# Nanobody edits against 3-hydroxyacyl-[acyl-carrier-protein] dehydratase

Target, from Gammaproteobacteria: MVLERVVTIDPGHPALAGHFPGHPVVPGVLILGEVMNAIEAGLPNPVVSIPRVKFLSPLRPGEPVCIRIEPQEKGRVAFTCMAGVRRVAAGVMEIDASARAGSGGP

Starting nanobody, numbered sequentially along the chain: QVQLVESGGGLVRPGGSLRLSCAASGSTILIYLMGWYRQAPGKQRELVARISMAGTANYADSVKGRFTISRDNAKNAVYLQMNSLKPEDTAVYYCNARPLFNTGQQYWGQGTQVTVSS

Predicted complex (target, then binder):
Amino acid sequence: MVLERVVTIDPGHPALAGHFPGHPVVPGVLILGEVMNAIEAGLPNPVVSIPRVKFLSPLRPGEPVCIRIEPQEKGRVAFTCMAGVRRVAAGVMEIDASARAGSGGP
Amino acid sequence: QVQLVESGGGLVRPGGSLRLSCAASGSTILIYLMGWYRQAPGKQRELVARISMAGTANYADSVKGRFTISRDNAKNAVYLQMNSLKPEDTAVYYCNARPLFNTGQQYWGQGTQVTVSS
């Protein structure tokens, strides 16, 4: 099962003000936040770690990015972020497949 | 690294409410999975609530619907609102920060005592 979302980071986002002044680039943490939003909207368990990520090209504010997520074995979720045909980011996140709200322990 | 200090514990009657606070210093909480754990006498420490960087919360079944975790990135703090408290909620409550990237070390506060008793 593959899920896709198109998002655009608002040029007025507060986190952009101090990141590369004059030549704004979306910080990687904001891109990862949008990936987590997409995963947690489509899957019942939260993201608990990021085993692997590559940032392949910069993303500008206002530039639409397509986030594609693909659940894998053992609670792994692969993701890619594309701005048009350009790869922005790719990696793997881990969901806590054994835990629901109300389960014990880490 | 990050230092965590809990507050807001105390003695409360069954059915009462408390709000726990976890103040973080030394690092921003933005890069951590934040959580509350508790440990009752003679028991192992257990997860109570957890909140992701994206703001998604998860709860232990025993507290779902009664407790609410939240984070305030501007104040570098995490909170646990505890409503409809029961005697079985009696424990030391610990704030926890776990790095999202596999850099290894979790961080814990000293804990705050919550006692629910008539």

All structures and binding effects here were predicted from modelled interfaces, and none was measured.

## Trial 1: M53F, Y59G, L100T

M53F and Y59G in the binder's CDR2, with L100T in CDR3, ranked worse than the starting design, which remained the parent sequence. Neither version had a reliable pose, so contacts could not explain the result or single out an edit.

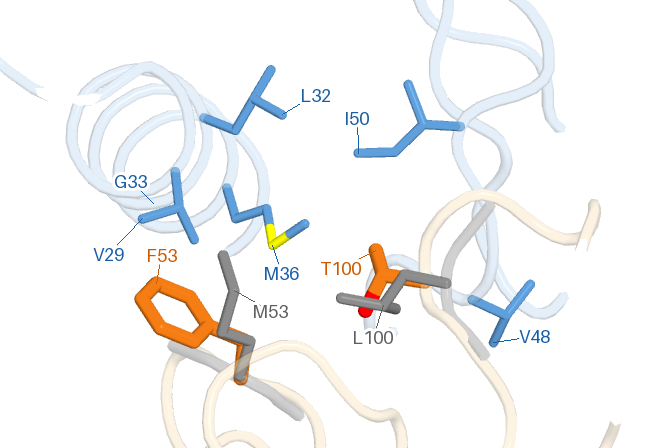
M53F and L100T with target V29, L32, M36, V48 and I50; in close-ups, old side chains are gray, new ones orange and target residues blue. These views use one predicted model apiece and draw its polar contacts as dashes; a bond that most other predictions lack is treated as absent in the text.

## Trial 2: Y59E

Y59E made little predicted difference and was not kept. The tyrosine had no dependable placement, while the acidic glutamate only grazed target A101, which offered no complementary charge.

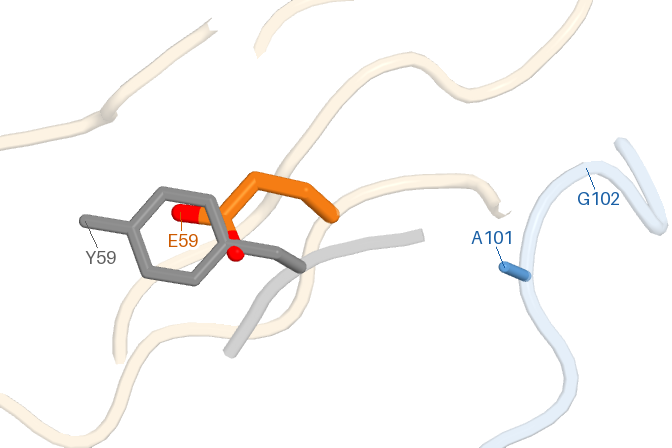
Y59E with target A101 and G102.

## Trial 3: T103S

T103S in CDR3 ranked about level with the parent sequence, which stayed in place. The edit removed a methyl group and preserved the hydroxyl, and the pose was uncertain before and after.

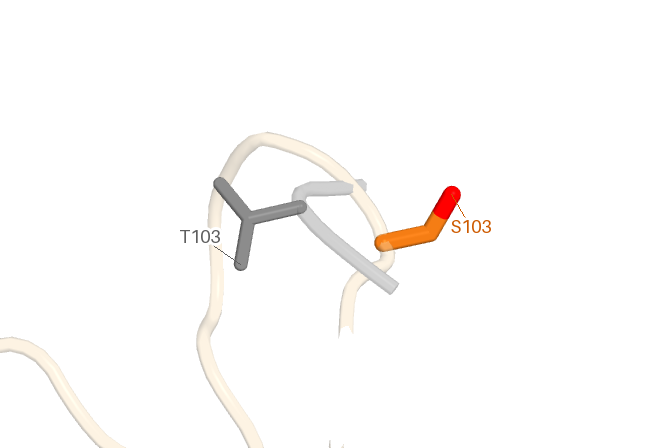
T103S, with no target residue close enough to draw.

## Trial 4: L100A

L100A underperformed in silico and was dropped. Alanine offers much less hydrophobic surface than leucine, but with neither design convincingly docked, no particular lost contact could be identified.

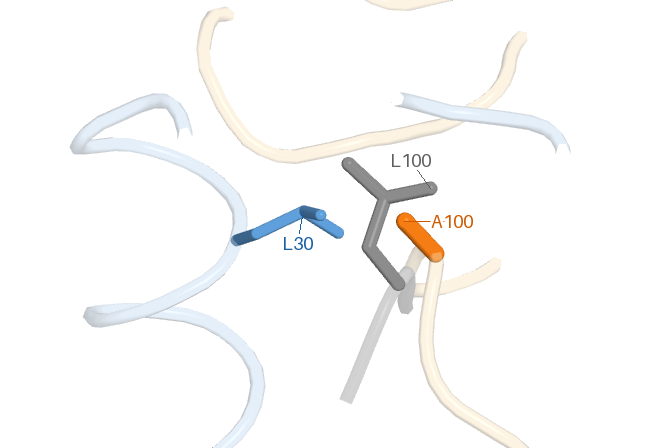
L100A with target L30, the old binder laid onto the new pose.

## Trial 5: M53D

The calculation disfavored M53D, leaving the parent sequence unchanged. A flexible, nonpolar side chain became a short, charged one, which is costly to bury. Both poses were too uncertain to show whether that mattered.

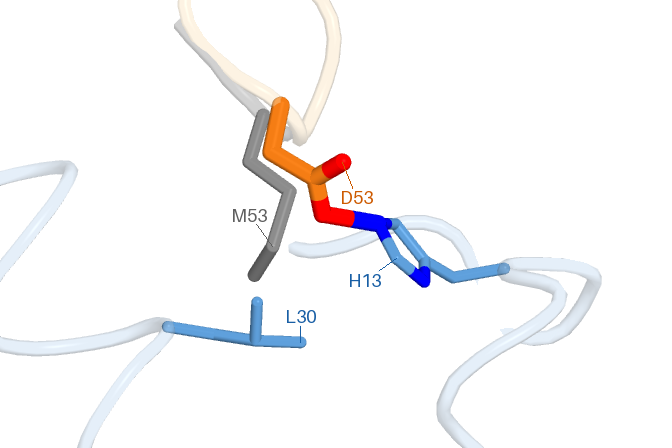
M53D with target H13 and L30, the old binder laid onto the new pose.

## Trial 6: S52P

S52P in CDR2 brought a predicted loss and was discarded. Proline removes the hydroxyl and restricts the backbone. Either could have contributed, but neither design had a settled interface to inspect.

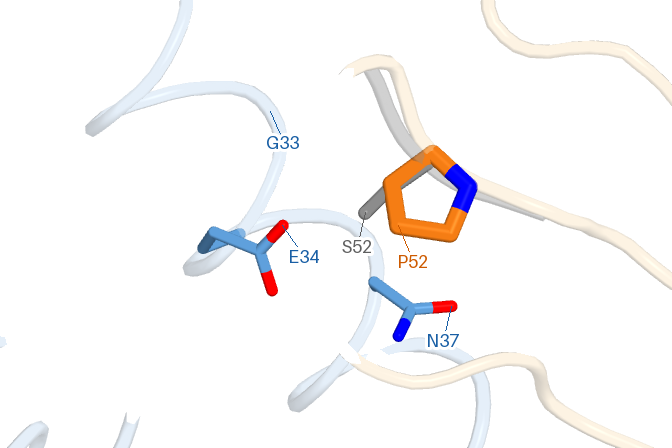
S52P with target G33, E34 and N37, the old binder laid onto the new pose.

## Trial 7: Y59V

Y59V outperformed the starting design in silico and became the parent sequence. The binder now had a discernible pose, although the small, branched valine merely brushed target A101. Glutamate had done the same without benefit, so this contact did not explain the gain.

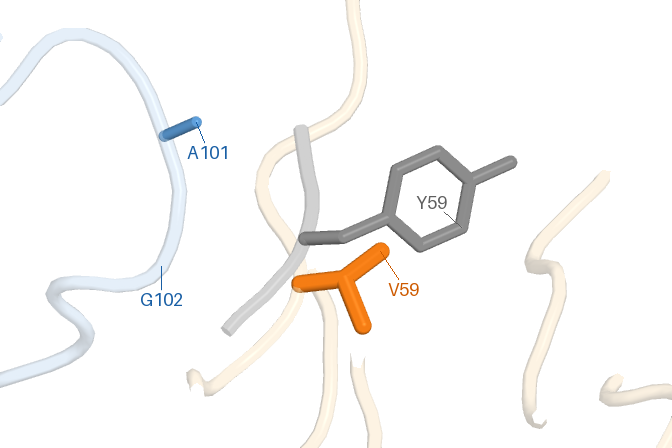
Y59V with target A101 and G102.

## Trial 8: L30I, V59Y, T103S

Combining L30I in CDR1 with V59Y and T103S ranked worse, so the Y59V design was retained. Binder L30, V59 and T103 had made faint contact with target V29, A101 and S49, respectively. The variant had no reliable pose, and the loss could not be assigned to one edit.

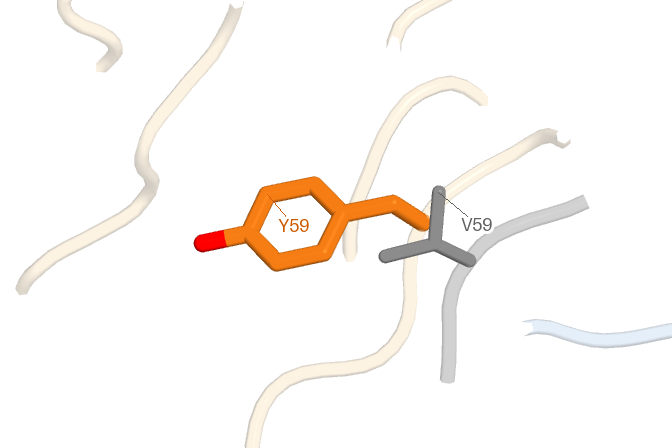
V59Y, with no target residue close enough to draw.

## Trial 9: V59E, L100G, F101S

V59E, L100G and F101S produced a large predicted loss and were rejected. In the parent sequence, binder V59 only skimmed target A101, but L100 rested against target I50 and formed a backbone-to-backbone hydrogen bond with it. Binder F101 lay against target L32, I50 and V53.

The variant lacked a settled pose. Stripping the hydrophobic side chains from CDR3 plausibly removed an anchor on this nonpolar patch, though the edits were not separated.

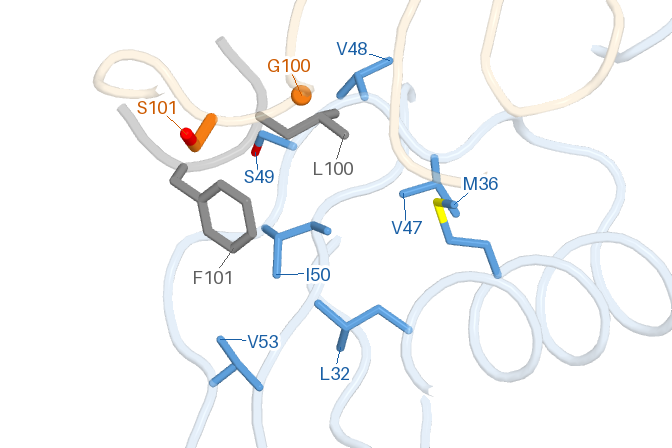
F101S and L100G with target L32, M36, V48, I50 and V53.

## Trial 10: L30I, V59Y, P99S

L30I, V59Y and P99S together ranked far better and gave the new parent sequence. Binder I30 packed against target V29, which leucine had only grazed. The restored Y59 lightly contacted target G104, G105 and P106 instead of A101. Binder position 99, in CDR3, had no persistent contact as proline or serine.

The pose shifted. Binder A54 moved from target M36 to E40, while binder M53 lost its packing with target V29, and binder T56 its packing with target E40.

Trial 8 had shared L30I and V59Y but carried T103S instead of P99S. The contrast suggested that removing proline let CDR3 sit more favorably, although P99S was never tested alone.

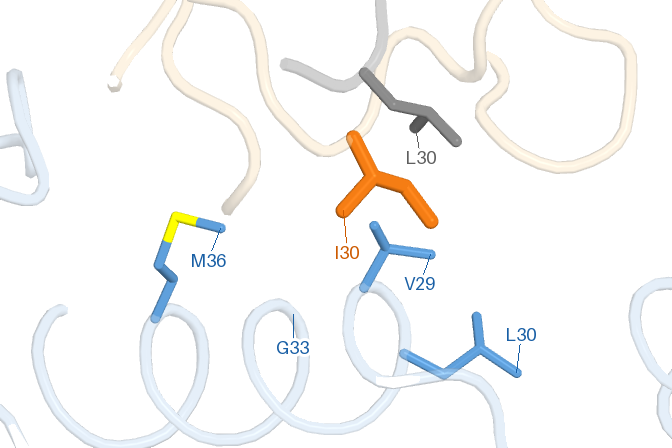
L30I with target V29, L30, G33 and M36.

## Trial 11: S52P

On this parent sequence, S52P ranked far worse and was not kept. Binder S52 had hydrogen-bonded to target E40 and nestled against target P46, whereas the proline variant could not be placed reliably. Proline cannot donate a hydrogen bond and may also have distorted CDR2, consistent with its loss in trial 6.

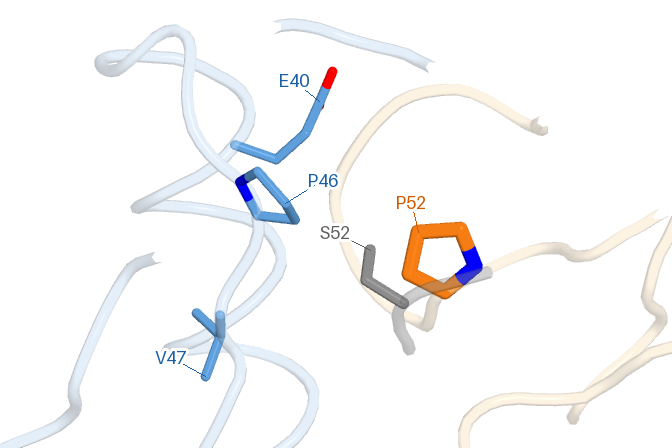
S52P with target E40, P46 and V47.

## Trial 12: T56H

The calculation strongly disfavored T56H in CDR2, and threonine was retained. It had hydrogen-bonded to target E40 while touching target P46 and A101. Histidine still bonded to E40 but lay against target N37 and E40 instead.

The pose shifted, and the salt bridge between binder R50 and target D96 disappeared. The larger ring apparently could not keep the E40 bond without disturbing the surrounding fit.

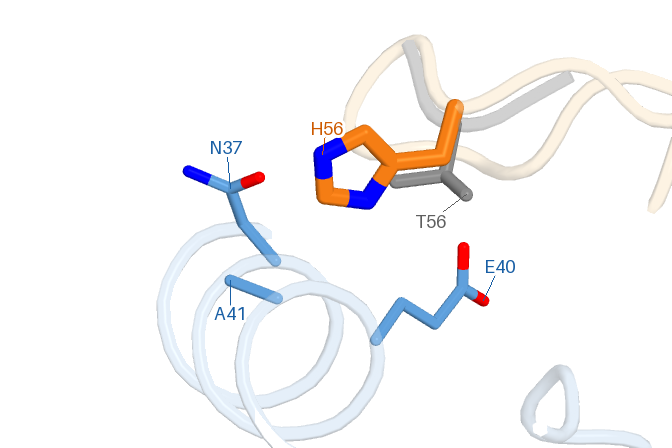
T56H with target N37, E40 and A41, the old binder laid onto the new pose.

## Trial 13: M53G

M53G gave a predicted gain and was carried into the parent sequence. Methionine had leaned on target G33 and M36, and glycine made no lasting contact. However, neighboring binder A54 gained packing with target M36 and N37. Removing the side chain may have let CDR2 settle more closely against this helix.

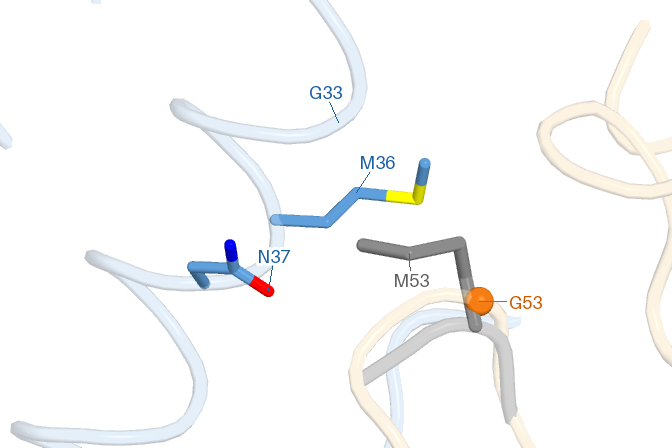
M53G with target G33, M36 and N37.

## Trial 14: L33F, L100V, F101L

L33F in CDR1, with L100V and F101L, underperformed by a wide margin in silico and was discarded. Binder L33 had contacted target V48. Binder L100 had lain against target M36, V48, S49 and I50, with a backbone hydrogen bond to I50, and binder F101 had covered target L32 and I50.

The variant adopted a different pose. Binder F33 met target G33, M36 and N37; binder V100 met target V29, L32, G33 and M36; and binder L101 reached only target V29. All the replacements were hydrophobic, suggesting that shape mattered as well, though no edit was isolated.

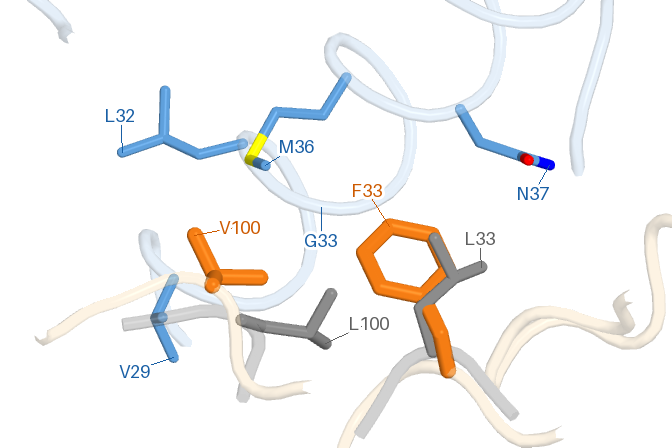
L100V and L33F with target V29, L32, G33, M36 and N37, the old binder laid onto the new pose.

## Trial 15: G53H, S99N, T103S

G53H, S99N and T103S left the ranking essentially unchanged and were not adopted. Unlike glycine, binder H53 packed against target G33 and M36 and hydrogen-bonded to target N37 and the G33 backbone. Binder positions 99 and 103 had no persistent contacts before or after.

Binder K64 gained contact with target S103, and binder F101 with target V53. Meanwhile, binder A54 lost target M36 and N37, and binder T28 lost target V29. These exchanges may have cancelled out.

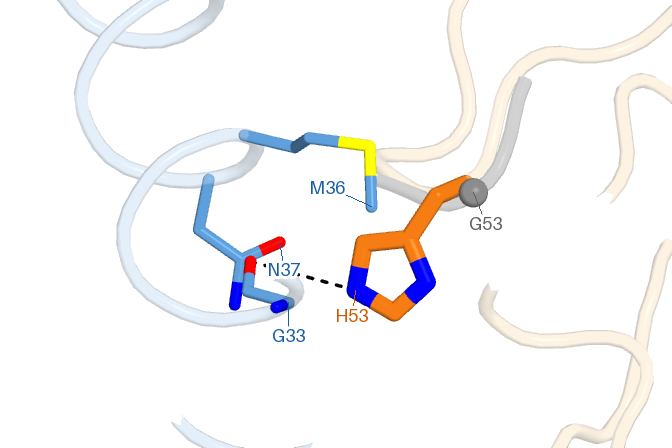
G53H with target G33, M36 and N37.

## Trial 16: F101W

F101W caused a large predicted loss, so the parent sequence stood. Phenylalanine had fitted against target L32 and I50, but tryptophan held no stable contact. The pose shifted, separating binder L33 from target V48 and binder K64 from target G104. The larger indole was probably too bulky for this site.

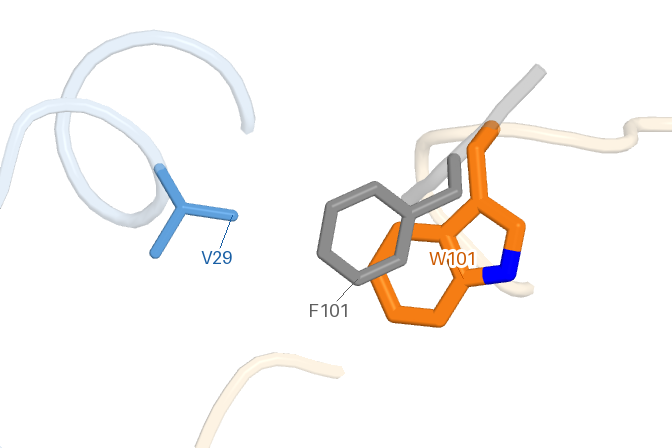
F101W with target V29, the old binder laid onto the new pose.

## Trial 17: I30R, S52G, N58D

I30R, with S52G and N58D in CDR2, ranked far worse and was rejected. Binder I30 had made light contact with target V29, L30, G33 and M36, as had binder N58 with target P46, A99 and P106. Binder S52 had bonded to target E40 and rested against target P46.

No dependable pose remained. Losing the serine hydroxyl or placing charges beside largely nonpolar surfaces could each have contributed.

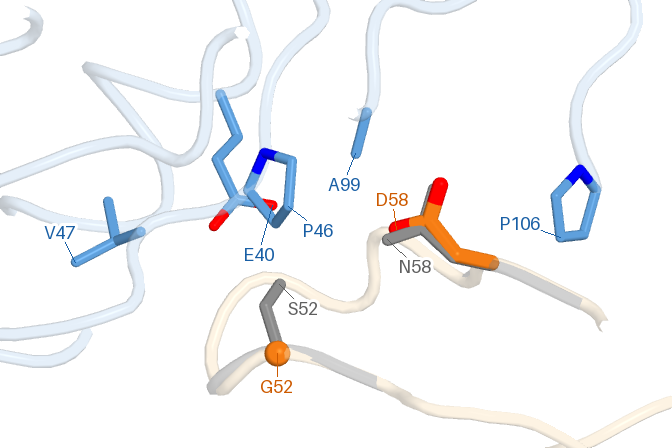
N58D and S52G with target E40, P46, V47, A99 and P106, the variant laid onto the earlier design's pose.

## The best design

The best design came from trial 13 and carried L30I, M53G and P99S, with Y59 restored. It ranked far better than the start and had a confidently predicted interface.

Final sequence: QVQLVESGGGLVRPGGSLRLSCAASGSTIIIYLMGWYRQAPGKQRELVARISGAGTANYADSVKGRFTISRDNAKNAVYLQMNSLKPEDTAVYYCNARSLFNTGQQYWGQGTQVTVSS

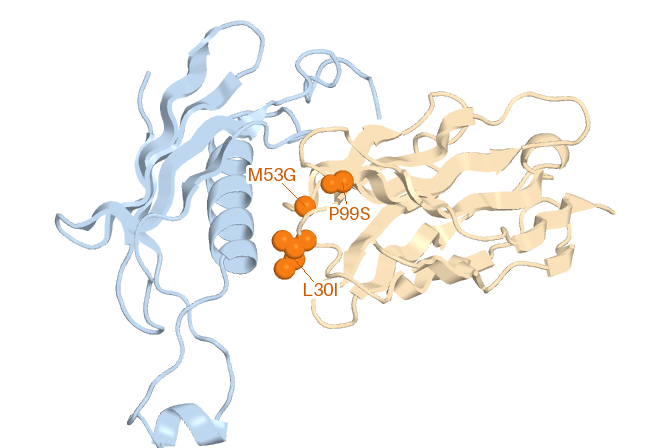
The whole final complex, with the target pale blue, the binder pale orange and side chains that differ from the start as orange spheres.

## What the predictions favor against this target

The predictions favored a well-fitted hydrophobic anchor in CDR3: leucine at binder 100 against target M36 and V48 through I50, with a backbone hydrogen bond to I50, and phenylalanine at binder 101 against target L32 and I50. In CDR1, binder T28 and I31 covered target V29, and binder L33 met target V48.

In CDR2, they favored small hydroxyl-bearing residues, S52 and T56, bonding to target E40 beside P46. Glycine at binder 53 was preferred to methionine, with binder A54 lying against target M36, N37 and E40, although a design with histidine at 53 ranked similarly. Binder R50 supplied a positive charge for target D96, and framework K64 touched target G104. Binder I30 and S99 were supported only in combination.

The clearest edits to avoid were proline at binder 52, histidine at 56 and tryptophan at 101. Every variant that shrank L100 also ranked worse, as did aspartate at 53 in the starting design.